# Fitting an antibody to a rhodanese-like protein

The surface this antibody Fv covers is a patch of helices and adjoining loops, where a tyrosine and several aliphatic side chains lie among charged ones. It belongs to a rhodanese-like protein from the TACK group of archaea.

Target sequence: MAESITKDQLKQEQDQFVIIDVREPDEVANGAIENSQNMPLGLVIRNAKKGQIDDLKDKKICVYCASGYRGNIAADELAKAGFSAINLEGGYMAWTQ

Starting antibody: VH: QVQLQESGPGLVKPSETLSLTCTVSGFSISNYLMHWVRQAPGKGLEWLGVILDPEFESYNTPFTSRLTISVDTSKNQFSLKLSSVTAADTAVYYCARLGDSELDHWGQGTLVTVSS VL: EIVLTQSPDFQSVTPKEKVTITCRASQSVGNLLHWYQQKPDQSPKLLIKHATTLESGIPSRFSGSGSGTDFTLTINSLEAEDAATYYCQQSHGGQTTFGQGTKLEIK

Modelled complex:
């Protein structure tokens, strides 16, 4: 299980995180967290393993998906690769409530 | 329009490898987490594993030494290989697609019998 | 491993009755709990996602409630076609599990 952050905590601390949306682009077209970067789940895992996002290793990363499932995978895989990553609890669904 | 179909031998001998393929249509397999689930006769559903090719795969713990899931995106197919089978592996095998966090589409299932 | 325990294992029901099936998780799964219906010789069919959201095309007599560890599937005014086995499924974390199933038969 990856570490998680609530929507209320993230709203208070939003500028402290690089926020990565791991949903597919057509999901993002219907709304996304302001200032988030879209990097679908497979891509974020591949980029972490290949060293393509190593400039994020000194950053705090918050990942999210629609409901939290994909985000938990992403945060856990990023942590295994040496990143500081946390999952938004409840994903975009919780964010927009 | 979204369809999943399992295929493979219906009879496998003990100690051999069970091999199944799921062919999908109406979506690209490379965009979805794809699952295998099985059901022994008269029993409940048992999750086997998931793949997102080639970046991520995860297997149910009892199967980690015997199970391999793989994807052929050019054929829009993913496959299951379960080695060293016994009668306990007799089941209907389903492929299924993850929507957001739920399995929203399932194949019709294929019965595999492990018998000498 | 997160264990899902359904109750009851089996229930004989009369048409038009309200039916309640429960699913208890061994640890919190938030709202990542889904319900499936499986009729004899058919594949499972998604009914409810994220504990409470009715899947498109599913009759409104089905509803889901709960969060965390305690979840309920309700069938208001049971119909004969609802005779089936019902499964809950959690998707918290990287490992998923199913409940053992609840079989409903028509009296």
């Amino acid at each position: 299980m990856a570490e998680s952050i609530t929507k209320d905590q993230l709203k208070q601390e939003q500028d402290q995180f690089v926020i990565i949306d791991v949903r597919e682009p057509d999901e993002v077209a219907n709304g996304a967290i302001e200032n988030s970067q879209n990097m679908p789940l497979g891509l974020v895992i591949r980029n972490a393993k290949k060293g393509q996002i190593d400039d994020l290793k000194d950053k705090k990363i918050c990942v999210y998906c629609a409901s939290g499932y994909r985000g938990n995978i992403a945060a856990d895989e990023l942590a295994k690769a040496g990143f500081s990553a946390i999952n938004l609890e409840g994903g975009y669904m919780a964010w927009t409530q | 329009q979204v369809q999943l179909q399992e295929s493979g031998p219906g009879l496998v001998k003990p100690s051999e490898t069970l091999s199944l393929t799921c062919t999908v249509s109406g979506f690209s397999i490379s965009n979805y987490l794809m699952h295998w689930v099985r059901q022994a006769p008269g029993k409940g559903l048992e999750w086997l594993g998931v793949i997102l090719d080639p970046e991520f795969e995860s297997y149910n713990t009892p199967f980690t030494s015997r199970l391999t899931i793989s994807v052929d995106t050019s054929k829009n197919q993913f496959s299951l290989k379960l080695s060293s089978v016994t009668a306990a592996d007799t089941a209907v095998y389903y492929c299924a697609r993850l929507g957001d966090s739920e399995l929203d589409h399932w194949g019709q299932g294929t019965l595999v019998t492990v018998s000498s | 491993e997160i264990v899902l325990t359904q109750s009851p294992d089996f229930q004989s029901v009369t048409p038009k009755e309200k039916v309640t099936i429960t699913c208890r998780a061994s640890q919190s799964v938030g709202n990542l709990l889904h319900w499936y219906q499986q009729k004899p010789d058919q594949s499972p069919k998604l009914l409810i996602k994220h504990a409470t959201t009715l899947e498109s095309g599913i009759p409104s007599r089905f509803s889901g409630s709960g969060s965390g560890t305690d979840f309920t599937l309700t069938i208001n005014s049971l119909e004969a076609e609802d005779a089936a086995t019902y499964y809950c499924q959690q998707s918290h974390g990287g490992q998923t599990t199913f409940g053992q199933g609840t079989k409903l038969e028509i009296k």

Every structure and binding effect here is computed by a model, and none is measured. Numbering runs sequentially along each chain. Antibody residues carry VH or VL; residues without a chain label are the target's.

At the start, VH L33, VH L98, VH S101 and VL S91 gather around Y69, while VH D100 reaches S67 and R70. Each mutant is built on and compared with the baseline, the best design so far.

## Mutant 1

VH N31 in CDR-H1 grazes E24, and VH F56 in CDR-H2 rests on I73 and E77. What does VH N31→V / VH F56→Y do?

Result: A predicted gain, and both changes are kept. The valine settles against E24, and the tyrosine adds I45 to the old ring's contacts. Fuller packing at either site could be responsible.

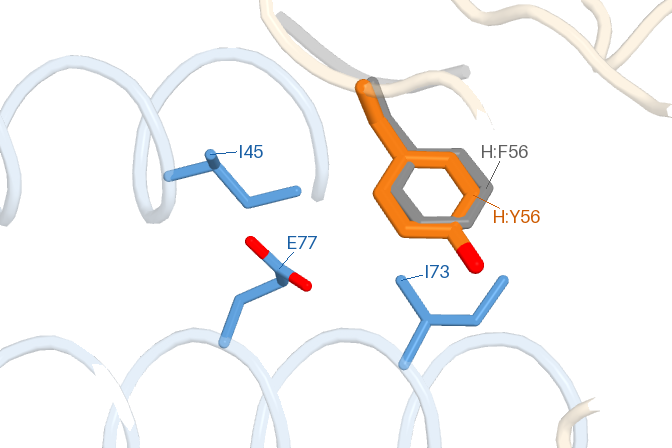
VH F56→Y beside I45, I73 and E77, with the old side chain gray, the new one orange and target residues blue. Only one of the repeated predictions is pictured each time, with dashes for its possible hydrogen bonds; only those that persist from model to model count as bonds in the text.

## Mutant 2

VH P54 brushes R46, and VL S91 lies against Y69. VH D100 in CDR-H3 hydrogen-bonds to S67 and forms a salt bridge with R70, though near acidic E27. How does VH P54→W / VH D100→T / VL S91→L fare?

Result: It is less likely to bind, by the model, and is dropped. The leucine still meets Y69, but the tryptophan finds no lasting partner, the threonine only skims the surface, and VH S101 leaves Y69. Losing the aspartate's polar bonds is a plausible cause.

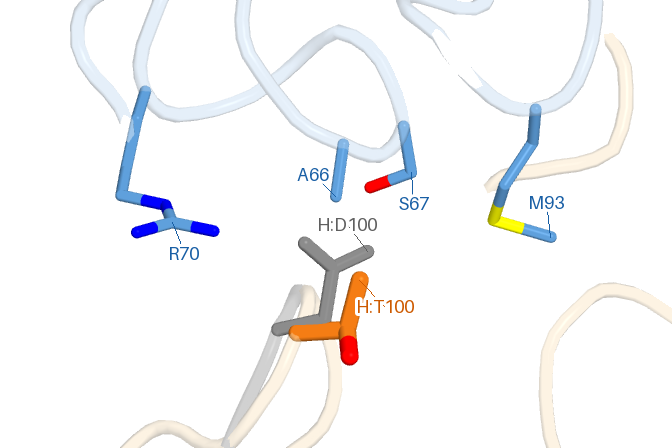
VH D100→T with A66, S67, R70 and M93.

## Mutant 3

VH G99 and VL G30 have no stable target contact, and VL G94 just reaches N72. What follows from VH G99→L / VL G30→L / VL G94→H?

Result: This mutant is expected to be a stronger binder and becomes the baseline. VL L30 meets E89, VL H94 grazes Y69, and VH L99 stays out of contact. VH D100 is no longer close to E27. Reduced repulsion or stiffer loops, with flexible glycines replaced, might explain the gain.

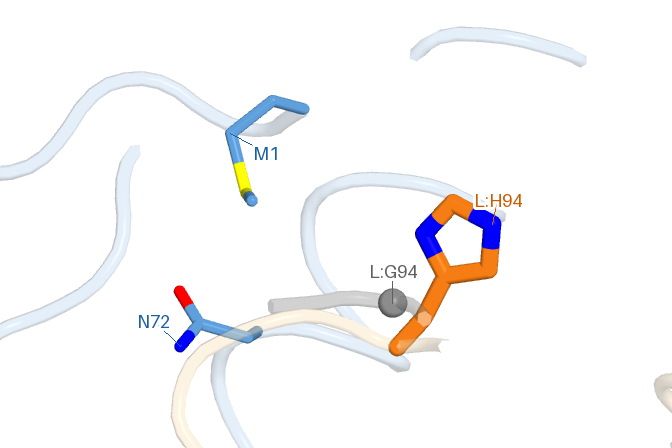
VL G94→H with M1 and N72.

## Mutant 4

VH M34 makes no lasting target contact, while VL H92 in CDR-L3 has a backbone hydrogen bond to N72. What is the effect of VH M34→S / VL H92→Y?

Result: The pair is predicted to be harmless, but the baseline stays. The tyrosine trades the N72 bond for packing against M1, the serine contacts nothing on the target, and VH E55 leaves G42. These small shifts may cancel.

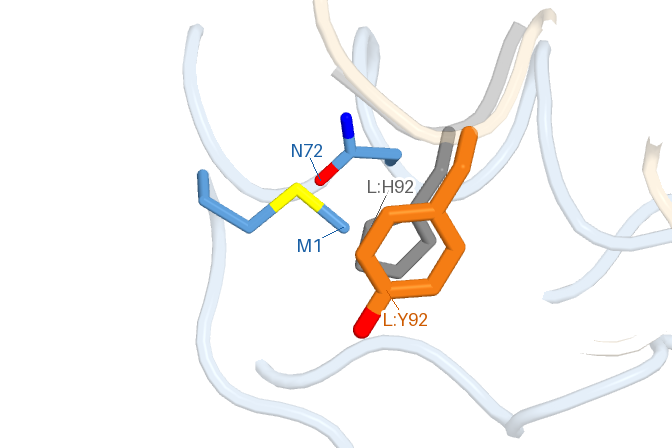
VL H92→Y with M1 and N72.

## Mutant 5

In CDR-H3, VH L98 and VH S101 both lie against Y69, and the serine also hydrogen-bonds to S67. How does VH L98→I / VH S101→I compare?

Result: A large predicted loss, so neither change is kept. Both positions lose Y69, which VH H35 now touches, and VH I101 only skims E27 and R70. Isoleucine lacks serine's hydroxyl, and branching near the backbone may fit poorly here.

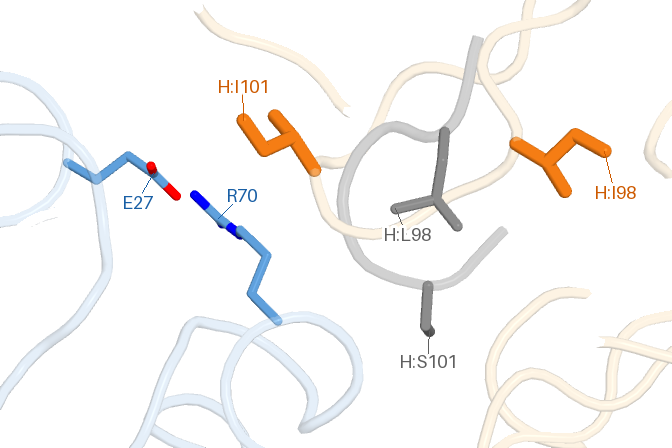
VH L98→I / VH S101→I with E27 and R70, the old binder laid onto the new pose.

## Mutant 6

VL L30 in CDR-L1 rests on E89, and VL H92 has its backbone bond to N72. What happens with VL L30→G / VL H92→Y?

Result: Predicted binding is about the same, and the baseline stands. The E89 contact disappears, and the tyrosine again exchanges N72 for M1. This suggests that the leucine's packing is dispensable.

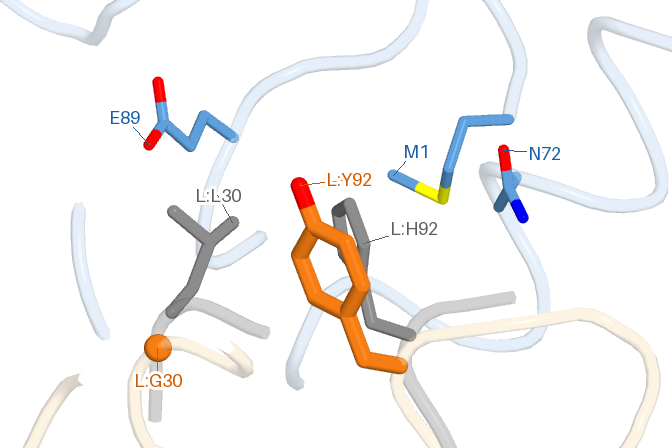
VL L30→G / VL H92→Y with M1, N72 and E89.

## Mutant 7

VH L33 contacts Y69 and I73, VH L52 contacts L41, and VL L32 contacts S67. Where does VH L33→V / VH L52→V / VL L32→F lead?

Result: The model makes it far less likely to bind, and it is discarded. VH V52 and VL F32 keep their partners, but VH V33 shifts to R70, and VH S101 loses Y69. Valine may be too short to span Y69 and I73, though the other changes could contribute.

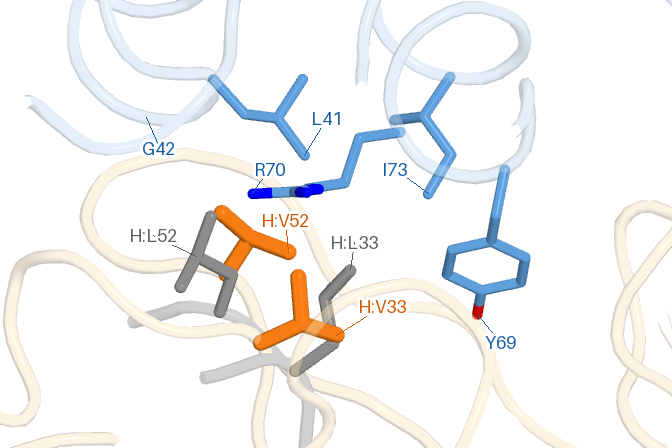
VH L33→V / VH L52→V with L41, G42, Y69, R70 and I73.

## Mutant 8

VH E55 in CDR-H2 lies along G42, I45 and R46, with a salt bridge to R46 and a backbone hydrogen bond to K49. VL S91 touches Y69. What does VH E55→R / VL S91→A bring?

Result: Neither a predicted gain nor a loss, so the baseline remains. The arginine sits near the like charges of R46 and K50, yet keeps the R46 packing and the K49 bond. The alanine still meets Y69. The backbone bond may matter more here than charge.

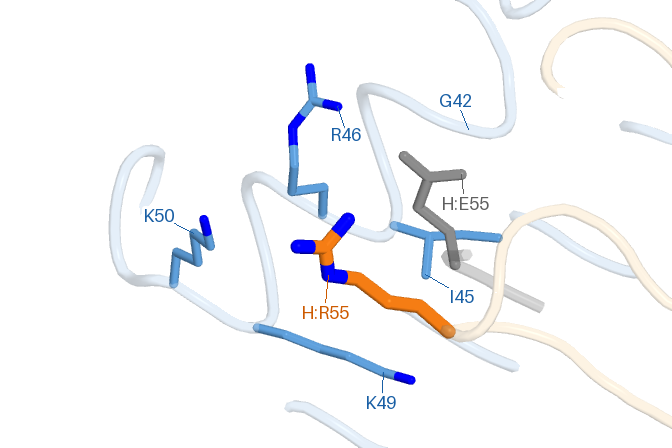
VH E55→R with G42, I45, R46, K49 and K50.

## Mutant 9

VH L98 and VL S91 both press against Y69. How does VH L98→N / VL S91→N turn out?

Result: It is about as likely to bind, by the model, and is not adopted. VH N98 only brushes Y69, while VL N91 maintains its contact. The leucine thus seems replaceable, which casts suspicion on VH S101→I in mutant 5.

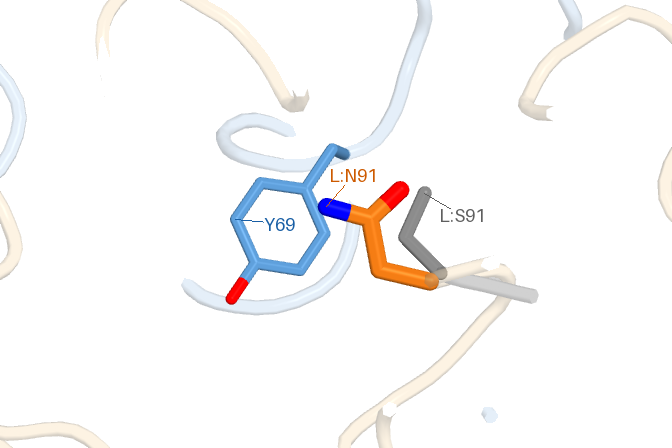
VL S91→N beside Y69.

## Mutant 10

VL N31 in CDR-L1 has no settled partner, and VL S91 lies against Y69. What comes of VL N31→F / VL S91→N?

Result: The pair is predicted to be helpful and enters the baseline. The phenylalanine covers S67, G90 and M93, the asparagine retains Y69, and VH E55 gains a salt bridge to K49 while leaving G42. Aromatic rings pack well against methionine and glycine, a plausible source of the gain, although neither change is tested alone.

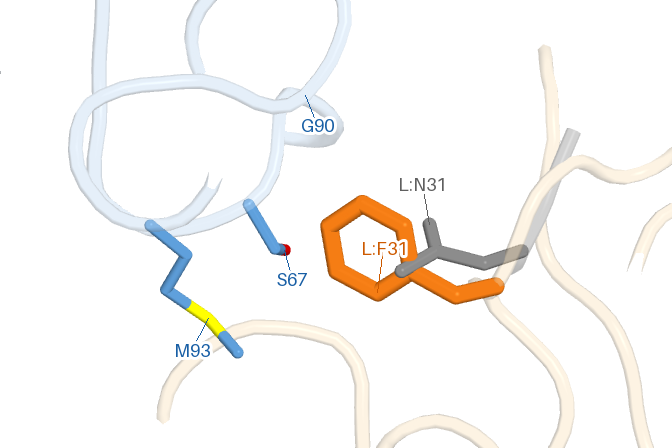
VL N31→F with S67, G90 and M93.

## Mutant 11

VH S101 bonds to S67 and touches Y69, VL H92 now rests on M1, and VL G93 grazes M1, Y69 and N72. What does VH S101→G / VL H92→Y / VL G93→N do?

Result: A weaker binder is expected, and the baseline holds. The glycine loses the S67 bond and most contact with Y69. Both new VL residues meet M1, and the tyrosine adds a backbone bond to N72. Since that tyrosine appears in neutral mutants, the other two changes are likelier causes.

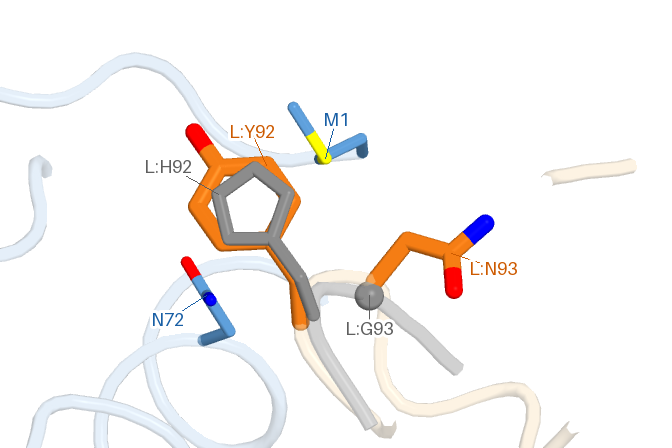
VL H92→Y / VL G93→N with M1 and N72.

## Mutant 12

Neither VH S30 nor VH M34, both in CDR-H1, steadily touches the target. What follows from VH S30→N / VH M34→S?

Result: The prediction hardly moves, and neither change is kept. Both new residues stay off the target. VH L33 loses Y69 and I73, and VH E55 loses its K49 salt bridge, so the contacts do not explain this tolerance.

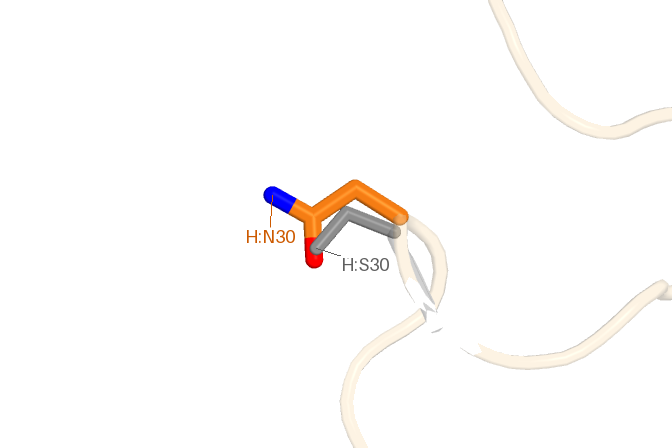
VH S30→N, with no target residue near enough to draw.

## Mutant 13

VH Y56 rests on I73 and E77, VH D100 bonds to S67 and R70, and VL H92 touches M1. How does VH Y56→W / VH D100→Y / VL H92→M fare?

Result: The set is predicted to be very harmful and is dropped. The tryptophan adds I45 and a hydrogen bond to E77, and the methionine keeps M1. VH Y100 lies on A66 and M93 but gives up both polar bonds. As in mutant 2, removing the carboxylate opposite R70 may be the costly step.

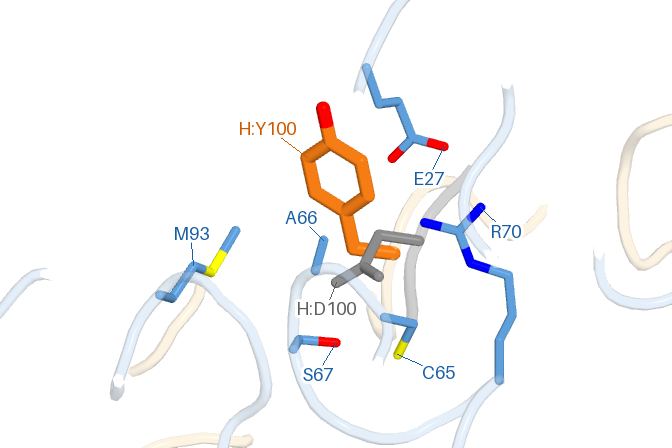
VH D100→Y with E27, C65, A66, S67, R70 and M93.

## Mutant 14

VH I29 in CDR-H1 and VL T96 in CDR-L3 lack stable target contacts. What is the effect of VH I29→L / VL T96→L?

Result: An equally good binder, roughly, is expected, and the baseline stays. Neither leucine engages the target, which probably explains the indifference.

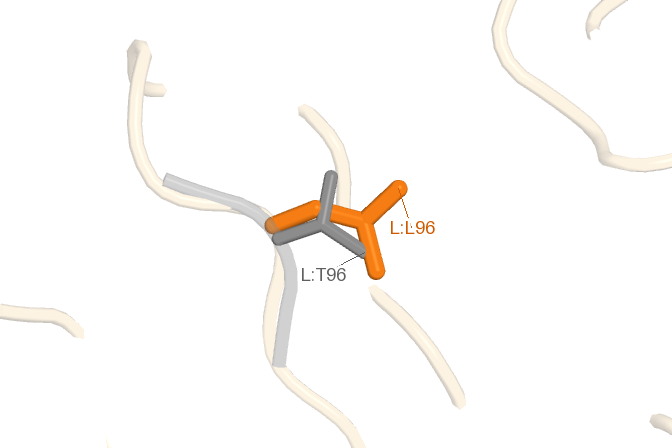
VL T96→L, with no target residue near enough to draw.

## Mutant 15

VH Y56 lies on I73 and E77, and VL N91 on Y69. What happens with VH Y56→E / VL N91→D?

Result: The predicted loss is large, and the mutant is rejected. The model cannot place the antibody reliably, so its contacts are unknown. Glutamate might be repelled by E77, and burying aspartate against Y69 could also be costly.

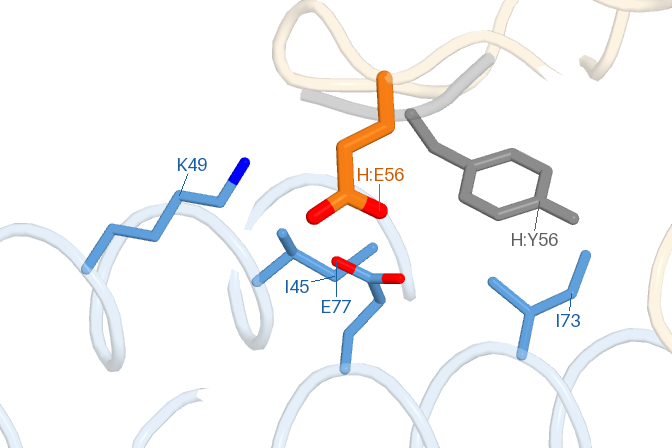
VH Y56→E with I45, K49, I73 and E77, the mutant laid onto the baseline's pose.

## Mutant 16

VH L33 spans L41, Y69 and I73, while VH P54 brushes R46. Where does VH L33→S / VH P54→D lead?

Result: It is expected to be a much weaker binder and is set aside. VH D54 and VH D53 both form salt bridges with R46, but the serine scarcely reaches Y69, and VH E55 loses its K49 bridge. The new charge pairs apparently cannot replace hydrophobic packing, in keeping with mutant 7.

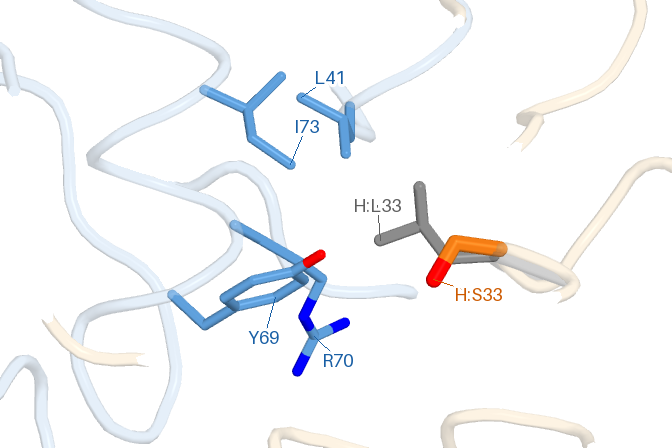
VH L33→S with L41, Y69, R70 and I73.

## Mutant 17

VH S30 and VL T96 have no lasting partners, while VL G93 skims M1, Y69 and N72. How does VH S30→N / VL G93→N / VL T96→L compare?

Result: A predicted loss, leaving the baseline in place. Of the new residues, only VL N93 meets the target, at M1. The other changes appear in neutral mutants 12 and 14, so CDR-L3 may need glycine's small size or flexibility here.

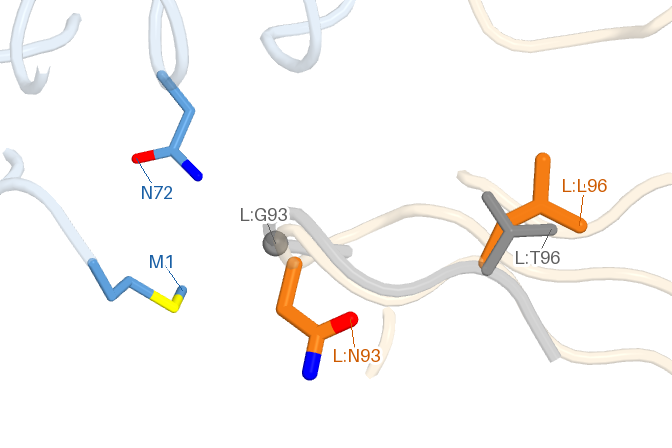
VL G93→N / VL T96→L with M1 and N72.

## The best design and what the target wants

Mutant 10 is the best overall, far more likely to bind than the start, by the model, and with a confidently predicted interface. It carries VH N31→V / VH F56→Y / VH G99→L / VL G30→L / VL N31→F / VL S91→N / VL G94→H.

Final antibody: VH: QVQLQESGPGLVKPSETLSLTCTVSGFSISVYLMHWVRQAPGKGLEWLGVILDPEYESYNTPFTSRLTISVDTSKNQFSLKLSSVTAADTAVYYCARLLDSELDHWGQGTLVTVSS VL: EIVLTQSPDFQSVTPKEKVTITCRASQSVLFLLHWYQQKPDQSPKLLIKHATTLESGIPSRFSGSGSGTDFTLTINSLEAEDAATYYCQQNHGHQTTFGQGTKLEIK

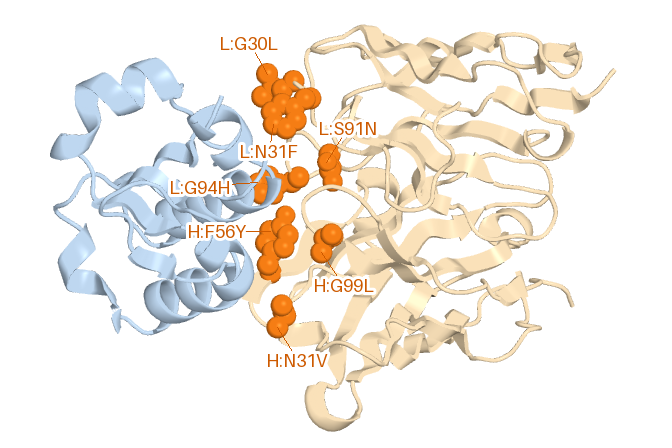
The final complex, with the target pale blue, the binder pale orange and side chains that differ from the start as orange spheres.

The predictions favor enclosing Y69, with leucine at VH 33 also reaching L41 and I73, serine at VH 101 bonding to S67, and a small uncharged residue at VL 91. They favor aspartate at VH 100 for S67 and R70, and aromatic rings at VH 56, against I73 and E77, and VL 31, against G90 and M93. In the best design, VH V31 also covers E24 and VL H94 hydrogen-bonds to D76. VH 55, VL 30 and VL 92 appear more forgiving.

Because the changes come in groups, these preferences are inferences. The predictions argue against shortening VH L33, replacing VH D100, VH S101 or VL G93, and placing acids together at VH 56 and VL 91.